Designing a minibinder against Chitinophaga PxpB, one swap at a time

The surface covered here mixes greasy and polar ground. Aromatic side chains, prolines and a few strand residues offer apolar patches, while an arginine, an aspartate and several glutamines offer charge and hydrogen bonds. The target is PxpB, a subunit of 5-oxoprolinase from Chitinophaga, and the binder is an 80-residue minibinder.

Target sequence: MQPLGYDIIQQGENALLLNWPQRIDPAVNAAVMAAFRRLQQLSPRWVRDLIPAYASLTIVYDALYIYAELDKDVAGWVSLQVPALLSGTENITATPARQIDIPVCYDPAYGLDITALAGQKEMSVEELIALHTGRSYTVYMLGFLPGFPYMGTVAEQLVAPRLSKPRPLVPAGSVGIAGAQTGIYPLASPGGWNIIGQTPLRMFDAAREPASFCQPGDEVTFVPISAREFDQLKKQS
Starting binder sequence: GSERALLRRFLRHVLRALRAFASDSEDHYEFAMNAINDAINYARFLLSRDDDDDDDDDEYYEFDDPDEIGRVVVRLMRRI

Predicted starting complex, target first:
Amino acid sequence: MQPLGYDIIQQGENALLLNWPQRIDPAVNAAVMAAFRRLQQLSPRWVRDLIPAYASLTIVYDALYIYAELDKDVAGWVSLQVPALLSGTENITATPARQIDIPVCYDPAYGLDITALAGQKEMSVEELIALHTGRSYTVYMLGFLPGFPYMGTVAEQLVAPRLSKPRPLVPAGSVGIAGAQTGIYPLASPGGWNIIGQTPLRMFDAAREPASFCQPGDEVTFVPISAREFDQLKKQS
Amino acid sequence: GSERALLRRFLRHVLRALRAFASDSEDHYEFAMNAINDAINYARFLLSRDDDDDDDDDEYYEFDDPDEIGRVVVRLMRRI
């Protein structure tokens, strides 16, 4: 077995991109997340931010600190320092993915587009729910709205393009379909996803550690709940 | 404030991701495009709260052309 390697790509003056093979492969994601957790744990003073995706890790660093306080040639030093700090994470074989159940209320009051989408697909709402809940989904990346999990892949029958005109306000917790993907709005936002339900869970909470409920590589299964169960869980969360 | 600074850093990450994923597979590209459109919609929402707003909701656009997206992201970053 050959260890999964990454390429190091300088991104402007202040960031380094570590780029693994760009494929949906649990071993690739395990390597990314091992690197992410290692740097998160070490928390070097010159690292300002760590941005993981399924097959890449972006390291935002404080170039001024490195130049002025550590007296180093910044890009050269960071490019050598990062692999040294990550030594041993290249040999990680696939770690079992976290398995996450997410409760979703699919009633039309919460699934703003569920009836229309089911009609468009010439299926019942019950069949749509069964297809959506009947498989697990891999979190590919967290989105730019904090904590938005982009997941694939929905059953072919559920594939639907984004709405031609985005909804001006999508409620927080809304669960949707866009293309072959499913995902969850972490906060209220305009958006073009087909909204099929809503979760009472908070996808992002700055007071929580980690702040994001999901991470790249998680395996998610949606669990249908009633409106009453939704209300009960919302009170607890 | 800090919300605008996070959005600027966020949009730069979007551009980096788009460049990294553009050549690999349609699935990775599709994830990036969804995330980019969601980010642009939210950025425009935040900017409309700060301006005197006589515009309608039709300002929320979606894109499928990476060159156009790049130009829009740069324009939004200048406003932040």

In the starting model, two binder helices and a later loop cover the site. Helix 1 lies near the target's Phe144 and Ile51. Helix 2 runs past the target's Gln22, Tyr150, Gln181, Arg162 and Trp193, and the loop reaches Pro166 and Pro190. Every structure and every binding outcome below is a computer prediction, not a measurement, and may be mistaken. Each candidate changes the working design, which is the best so far.

1. The first candidate carried F31I + F45Q, both on helix 2. It was predicted to bind far less strongly than the working design, which stayed as it was. Phe31 had rested against the target's Tyr140, Tyr150, Met151 and Gln181, and Phe45 against Pro190. The model placed neither replacement with confidence, so their new contacts can't be read. One possible reason is that both swaps gave up an aromatic ring facing the target, but the two effects can't be separated.

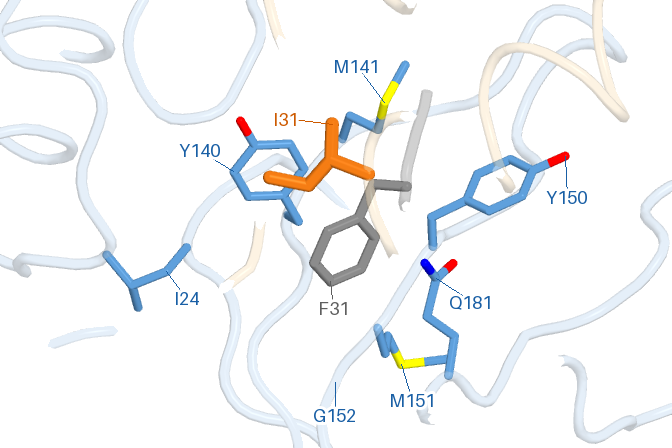
Close-up of F31I laid onto the earlier design's pose, with the old side chain gray, the new one orange and target residues, including Tyr140, Tyr150 and Gln181, blue. Throughout, dashed lines are the polar contacts of just the one model drawn; some don't hold up in repeat predictions, and the text doesn't count them.

2. The next candidate carried R16Y + S23H, both on helix 1. It was predicted to perform better than the working design and replaced it. Arg16 had only grazed the target's Gln11 and Ala15, whereas Tyr16 lay against Ala15, Ile51, Thr58 and Val60. Ser23 had no lasting contact, and His23 settled on Ile9. Trading a charge for a larger uncharged surface probably suits this mostly apolar patch, though the pair was tested only together.

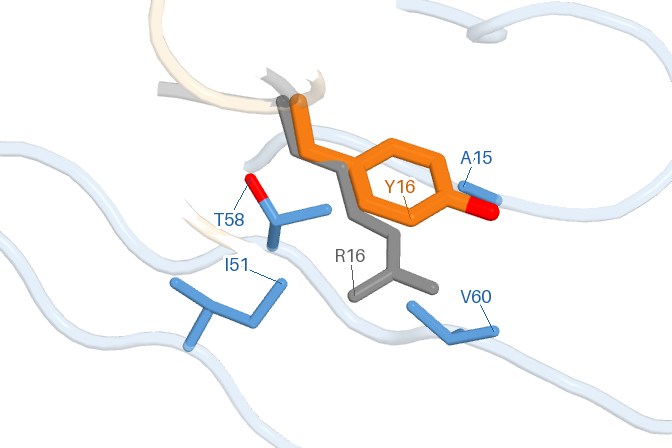
Close-up of R16Y, with the old binder laid onto the new pose and the target's Ala15, Ile51, Thr58 and Val60 drawn.

3. Y60F + E62P changed the loop after helix 2. Together they seemed to hurt predicted binding, and the working design was kept. Tyr60 had sat among the target's Pro166, Pro168 and Pro190, but Phe60 held no steady contact. Glu62 had paired its negative charge with the target's Arg162, while Pro62 merely leaned on Arg162 and Ser164. Losing that charge pair may be part of the cost, but this candidate doesn't isolate it.

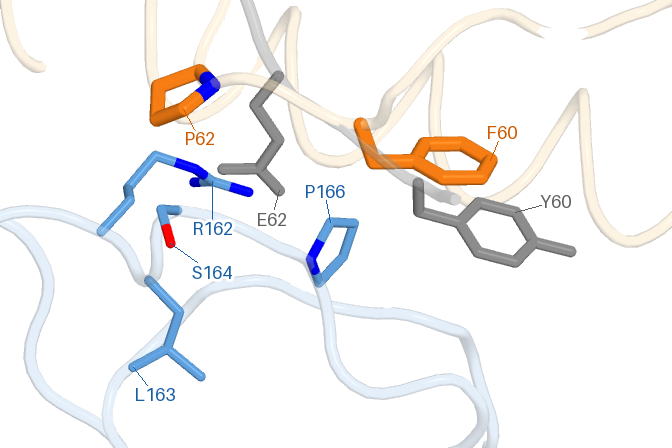
Close-up of E62P and Y60F, with the old binder laid onto the new pose and the target's Arg162, Leu163, Ser164 and Pro166 drawn.

4. H13R + H28V touched both helices, position 13 on helix 1 and position 28 on helix 2. From what the model says, the pair likely enhanced binding, and it became the working design. His13 had hydrogen-bonded to the target's Asp49; Arg13 formed a salt bridge with it, kept its contact with Ile51 and added Phe144. His28 had bonded to the backbone of Gln22, and Val28 instead nestled against Gln22 and Arg23. Arginine's positive charge opposite Asp49 is a plausible contributor, though the gain belongs to the pair.

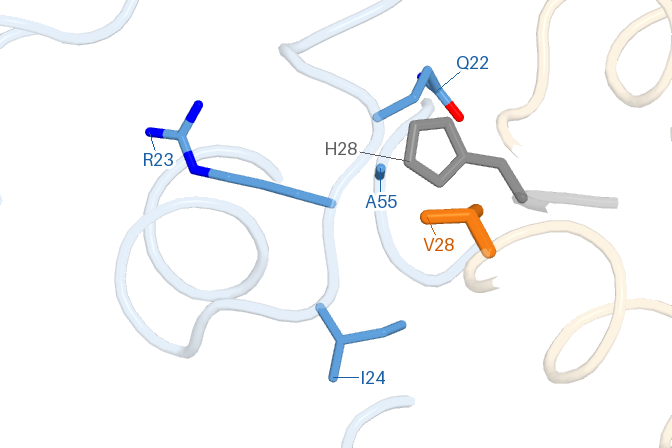
Close-up of H28V, with the target's Gln22, Arg23, Ile24 and Ala55 drawn.

5. N37G came next, on helix 2. The model flagged a possible affinity loss, and a large one, so the swap was dropped. Asn37 had made only slight contact with the target's Arg162, and Gly37 made none that lasted. That small change doesn't explain the size of the drop. Nearby, the salt bridge from the binder's Glu62 to Arg162 also disappeared, as did contacts from Asp38 to Trp193 and Tyr60 to Pro190. Glycine has no side chain and tends to loosen helices, which may have disturbed these neighbors.

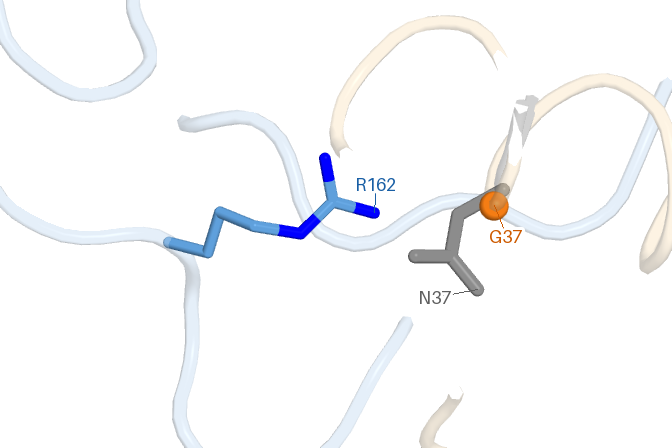
Close-up of N37G, with the target's Arg162 drawn.

6. R19K altered helix 1 while keeping its positive charge. Predicted affinity for the target was about unchanged, and the working design stood. Arg19 had rested on the target's Gln11, and the shorter Lys19 only brushed it. The contact thinned without a visible penalty, so it may carry little weight.

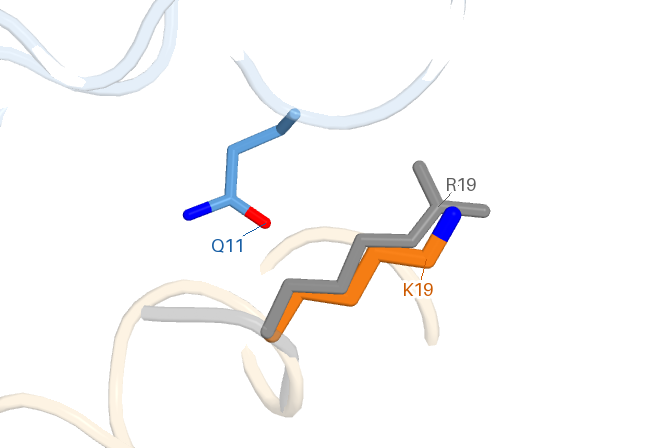
Close-up of R19K, with the target's Gln11 drawn.

7. R19I + Y60F paired a helix 1 position with one in the later loop. The candidate was predicted to bind about as strongly as the working design, and it wasn't carried forward. Ile19 touched the target's Gln11 only lightly. Phe60 kept its place against Pro166 and Pro190 but lost Pro168. An aromatic ring without tyrosine's hydroxyl thus seems tolerable beside these prolines, at least in this pairing.

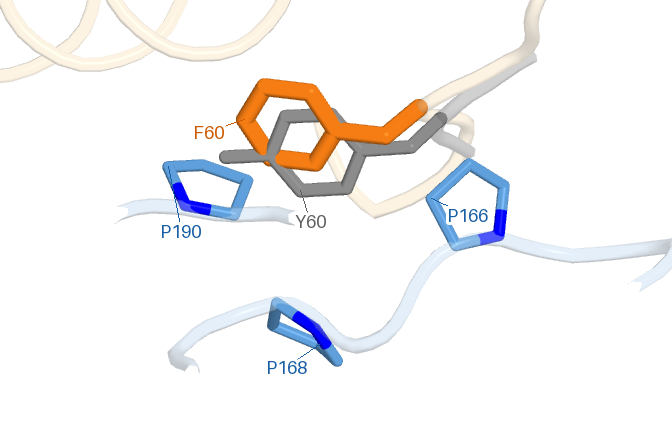
Close-up of Y60F, with the target's Pro166, Pro168 and Pro190 drawn.

8. D24E sat in the short loop joining the two helices. The candidate was predicted to perform about on par with the working design, which stayed in place. Asp24 had just reached the target's Gln22, and Glu24 rested against it more fully. The extra length brought more contact but the same negative charge, and perhaps no net advantage.

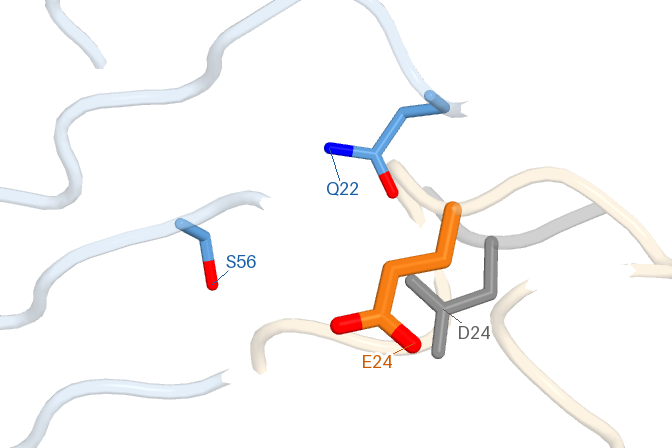
Close-up of D24E, with the target's Gln22 and Ser56 drawn.

9. I36V + A39S made two small changes on helix 2. They seemed not to matter much for predicted binding, and neither was kept. Ile36 had touched the target's Phe144, a contact the smaller Val36 didn't hold, while Ser39 stayed against Phe144 as Ala39 had. Elsewhere, the binder's Phe31 gained a backbone hydrogen bond to Tyr54 and Asn34 lost its bond to Gln181. Phe144 has several other binder neighbors, which may be why one lost contact cost little.

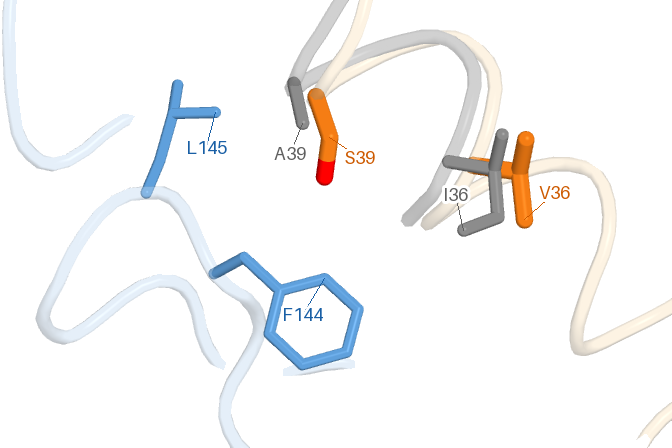
Close-up of A39S and I36V, with the target's Phe144 and Leu145 drawn.

10. Y42N was a single swap toward the end of helix 2. From what the model says, it likely diminished binding, and the working design was retained. Tyr42 had lain across the target's Leu145, Leu187 and Ser189, but Asn42 reached only Leu145. Contacts from the binder's Asn41 to Pro190 and Phe45 to Leu169 also went. A small polar side chain probably covers this leucine-rich patch less well than a large aromatic one.

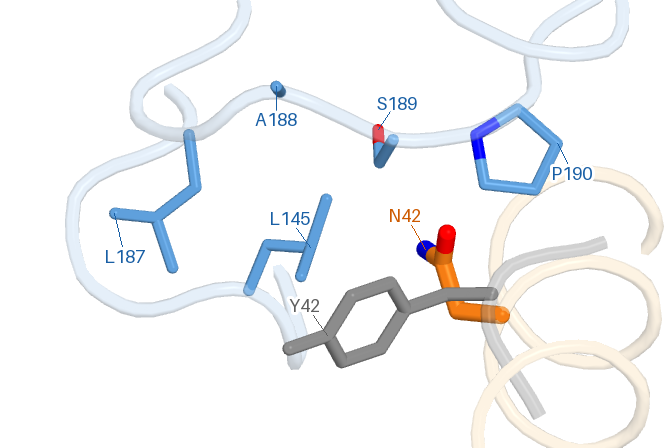
Close-up of Y42N, with the target's Leu145, Leu187, Ser189 and Pro190 drawn.

11. F10Y + Y16L changed two helix 1 positions. The flag was a possible no-op for predicted affinity, and the working design didn't change. Tyr10 still lay on the target's Phe144 but lost Leu145. Leu16 kept Val60 and gave up Ala15, Ile51 and Thr58. Despite the narrower contacts, both new side chains remain largely apolar, which may be enough here.

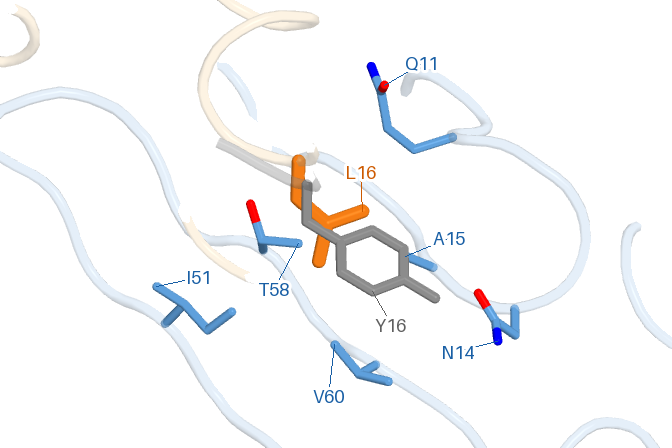
Close-up of Y16L, with the target's Ala15, Ile51, Thr58 and Val60 among the residues drawn.

12. D38E lengthened an acidic side chain in the middle of helix 2. Predicted affinity was reduced, and the swap was set aside. Asp38 had formed a salt bridge with the target's Arg162 and hydrogen bonds to Tyr150 and Trp193. Glu38 kept the salt bridge and the bond to Trp193, but exchanged Tyr150 for Tyr185. Since the charge was preserved, the added length may be what fits less well.

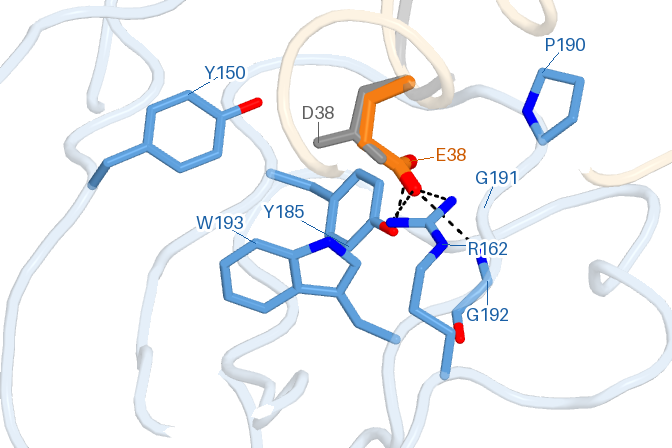
Close-up of D38E, with the target's Tyr150, Arg162, Tyr185 and Trp193 among the residues drawn.

13. N34W + D38M replaced two polar residues on the same helix. The candidate was predicted to bind less strongly than the working design, which was kept. Asn34 had hydrogen-bonded to the target's Arg162, Gln181 and the backbone of Ala178; Trp34 only lay against Arg162 and Ala178. Met38 still touched Phe148 and Trp193 but lost Asp38's hydrogen bonds and its salt bridge with Arg162. Less polar side chains probably serve this polar stretch poorly, though the two losses can't be divided.

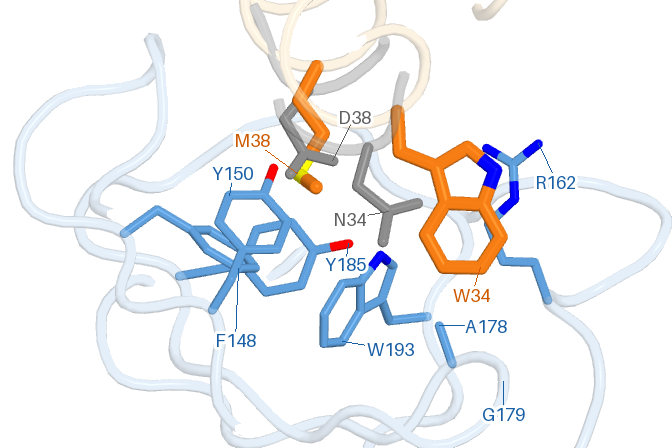
Close-up of D38M and N34W, with the target's Tyr150, Arg162, Ala178 and Trp193 among the residues drawn.

14. V14L slightly enlarged an apolar side chain on helix 1. The candidate was predicted to perform about on par with the working design, so nothing was carried forward. Val14 had rested against the target's Phe144, and Leu14 did the same. Both are apolar, and the extra bulk appears to have added little.

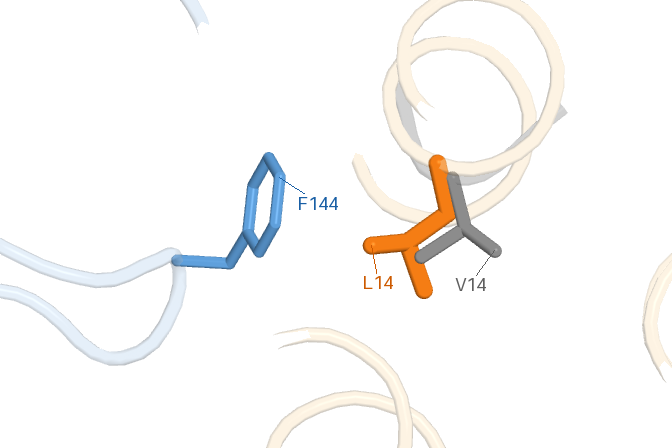
Close-up of V14L, with the target's Phe144 drawn.

15. D24F returned to the loop between the helices. It seemed to help predicted binding by a large margin and became the working design. Asp24 had barely met the target's Gln22; Phe24 made equally faint contacts with Asn19, Gln22 and Ser56. Phe31 gained contact with Ala180 and a backbone hydrogen bond to Tyr54, while the binder's Arg9 lost its salt bridge with Asp49. These contacts don't account for so large a gain. Replacing a negative charge with an apolar ring may matter, since Glu24, which kept the charge, changed little.

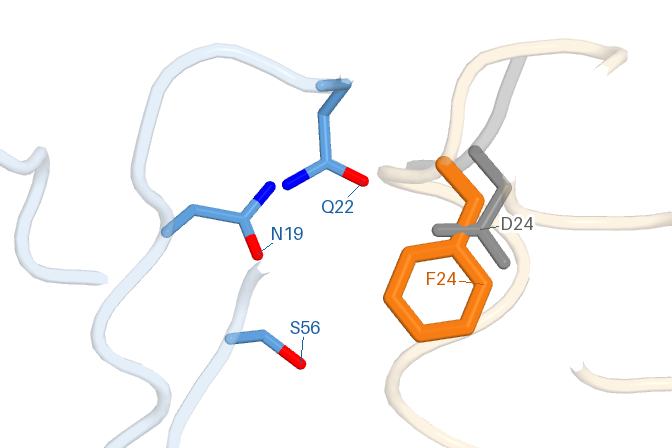
Close-up of D24F, with the target's Asn19, Gln22 and Ser56 drawn.

16. A32N + D57P paired a helix 2 position with one in the acidic loop that follows. From what the model says, the pair likely diminished binding, and the working design remained. Ala32 had barely met the target's Tyr54, and Asn32 skimmed Ala53, Tyr54 and Met141. Position 57 had no steady contact before or after. The contacts leave the loss unexplained; a larger polar side chain at position 32 may fit less comfortably.

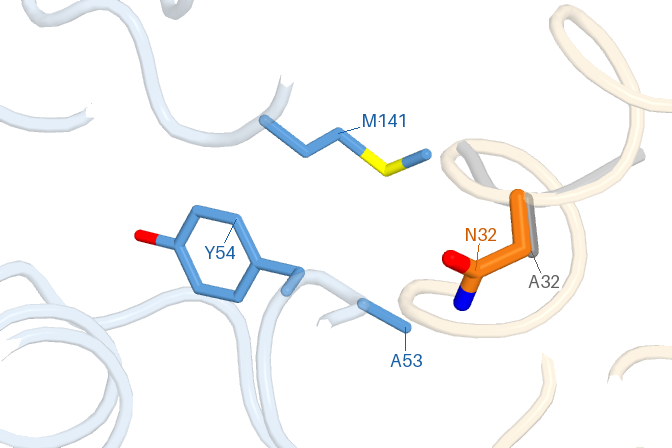
Close-up of A32N, with the target's Ala53, Tyr54 and Met141 drawn.

The best design overall is therefore the one carrying H13R + R16Y + S23H + D24F + H28V, predicted to bind far more strongly than the start.

Final binder sequence: GSERALLRRFLRRVLYALRAFAHFSEDVYEFAMNAINDAINYARFLLSRDDDDDDDDDEYYEFDDPDEIGRVVVRLMRRI

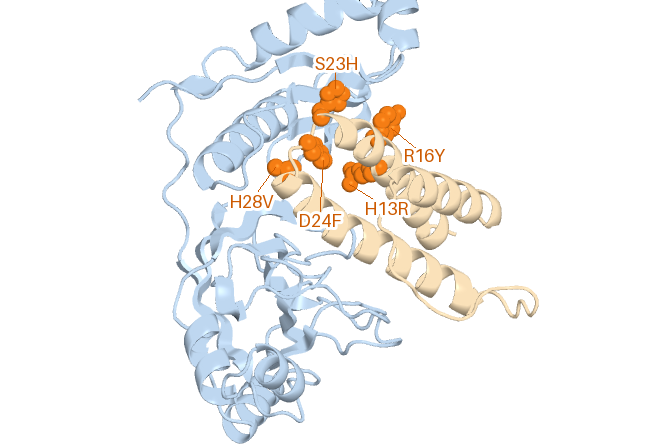
The whole final complex, with the target pale blue, the binder pale orange and the side chains that differ from the start shown as orange spheres.

What does this target want from a binder? The predictions favor a polar center flanked by apolar contacts. At the center, Asp38 meets the target's Arg162, Tyr150 and Trp193. Both replacements there fared worse, one of them alongside N34W, so a short acidic side chain looks best, with Asn34 beside it. Glu62 also pairs with Arg162, and its negative charge seems worth keeping, though it was tested only together with Y60F.

Around that center, position 42 favors a large aromatic side chain over the target's leucines. Phe31 and Phe45 look worth keeping, though they were changed only together. On helix 1, position 16 seems to want an uncharged, mostly apolar side chain, and tyrosine or leucine may serve. Arg13 suits Asp49, and Val28 sits well by Gln22, on evidence from a single paired change. In the loop between the helices, phenylalanine at position 24 is strongly favored, for reasons the contacts don't show.

Positions 14 and 19 tolerated modest changes. The predictions advise against glycine at position 37, and they urge caution with A32N and D57P, whose separate effects remain unknown.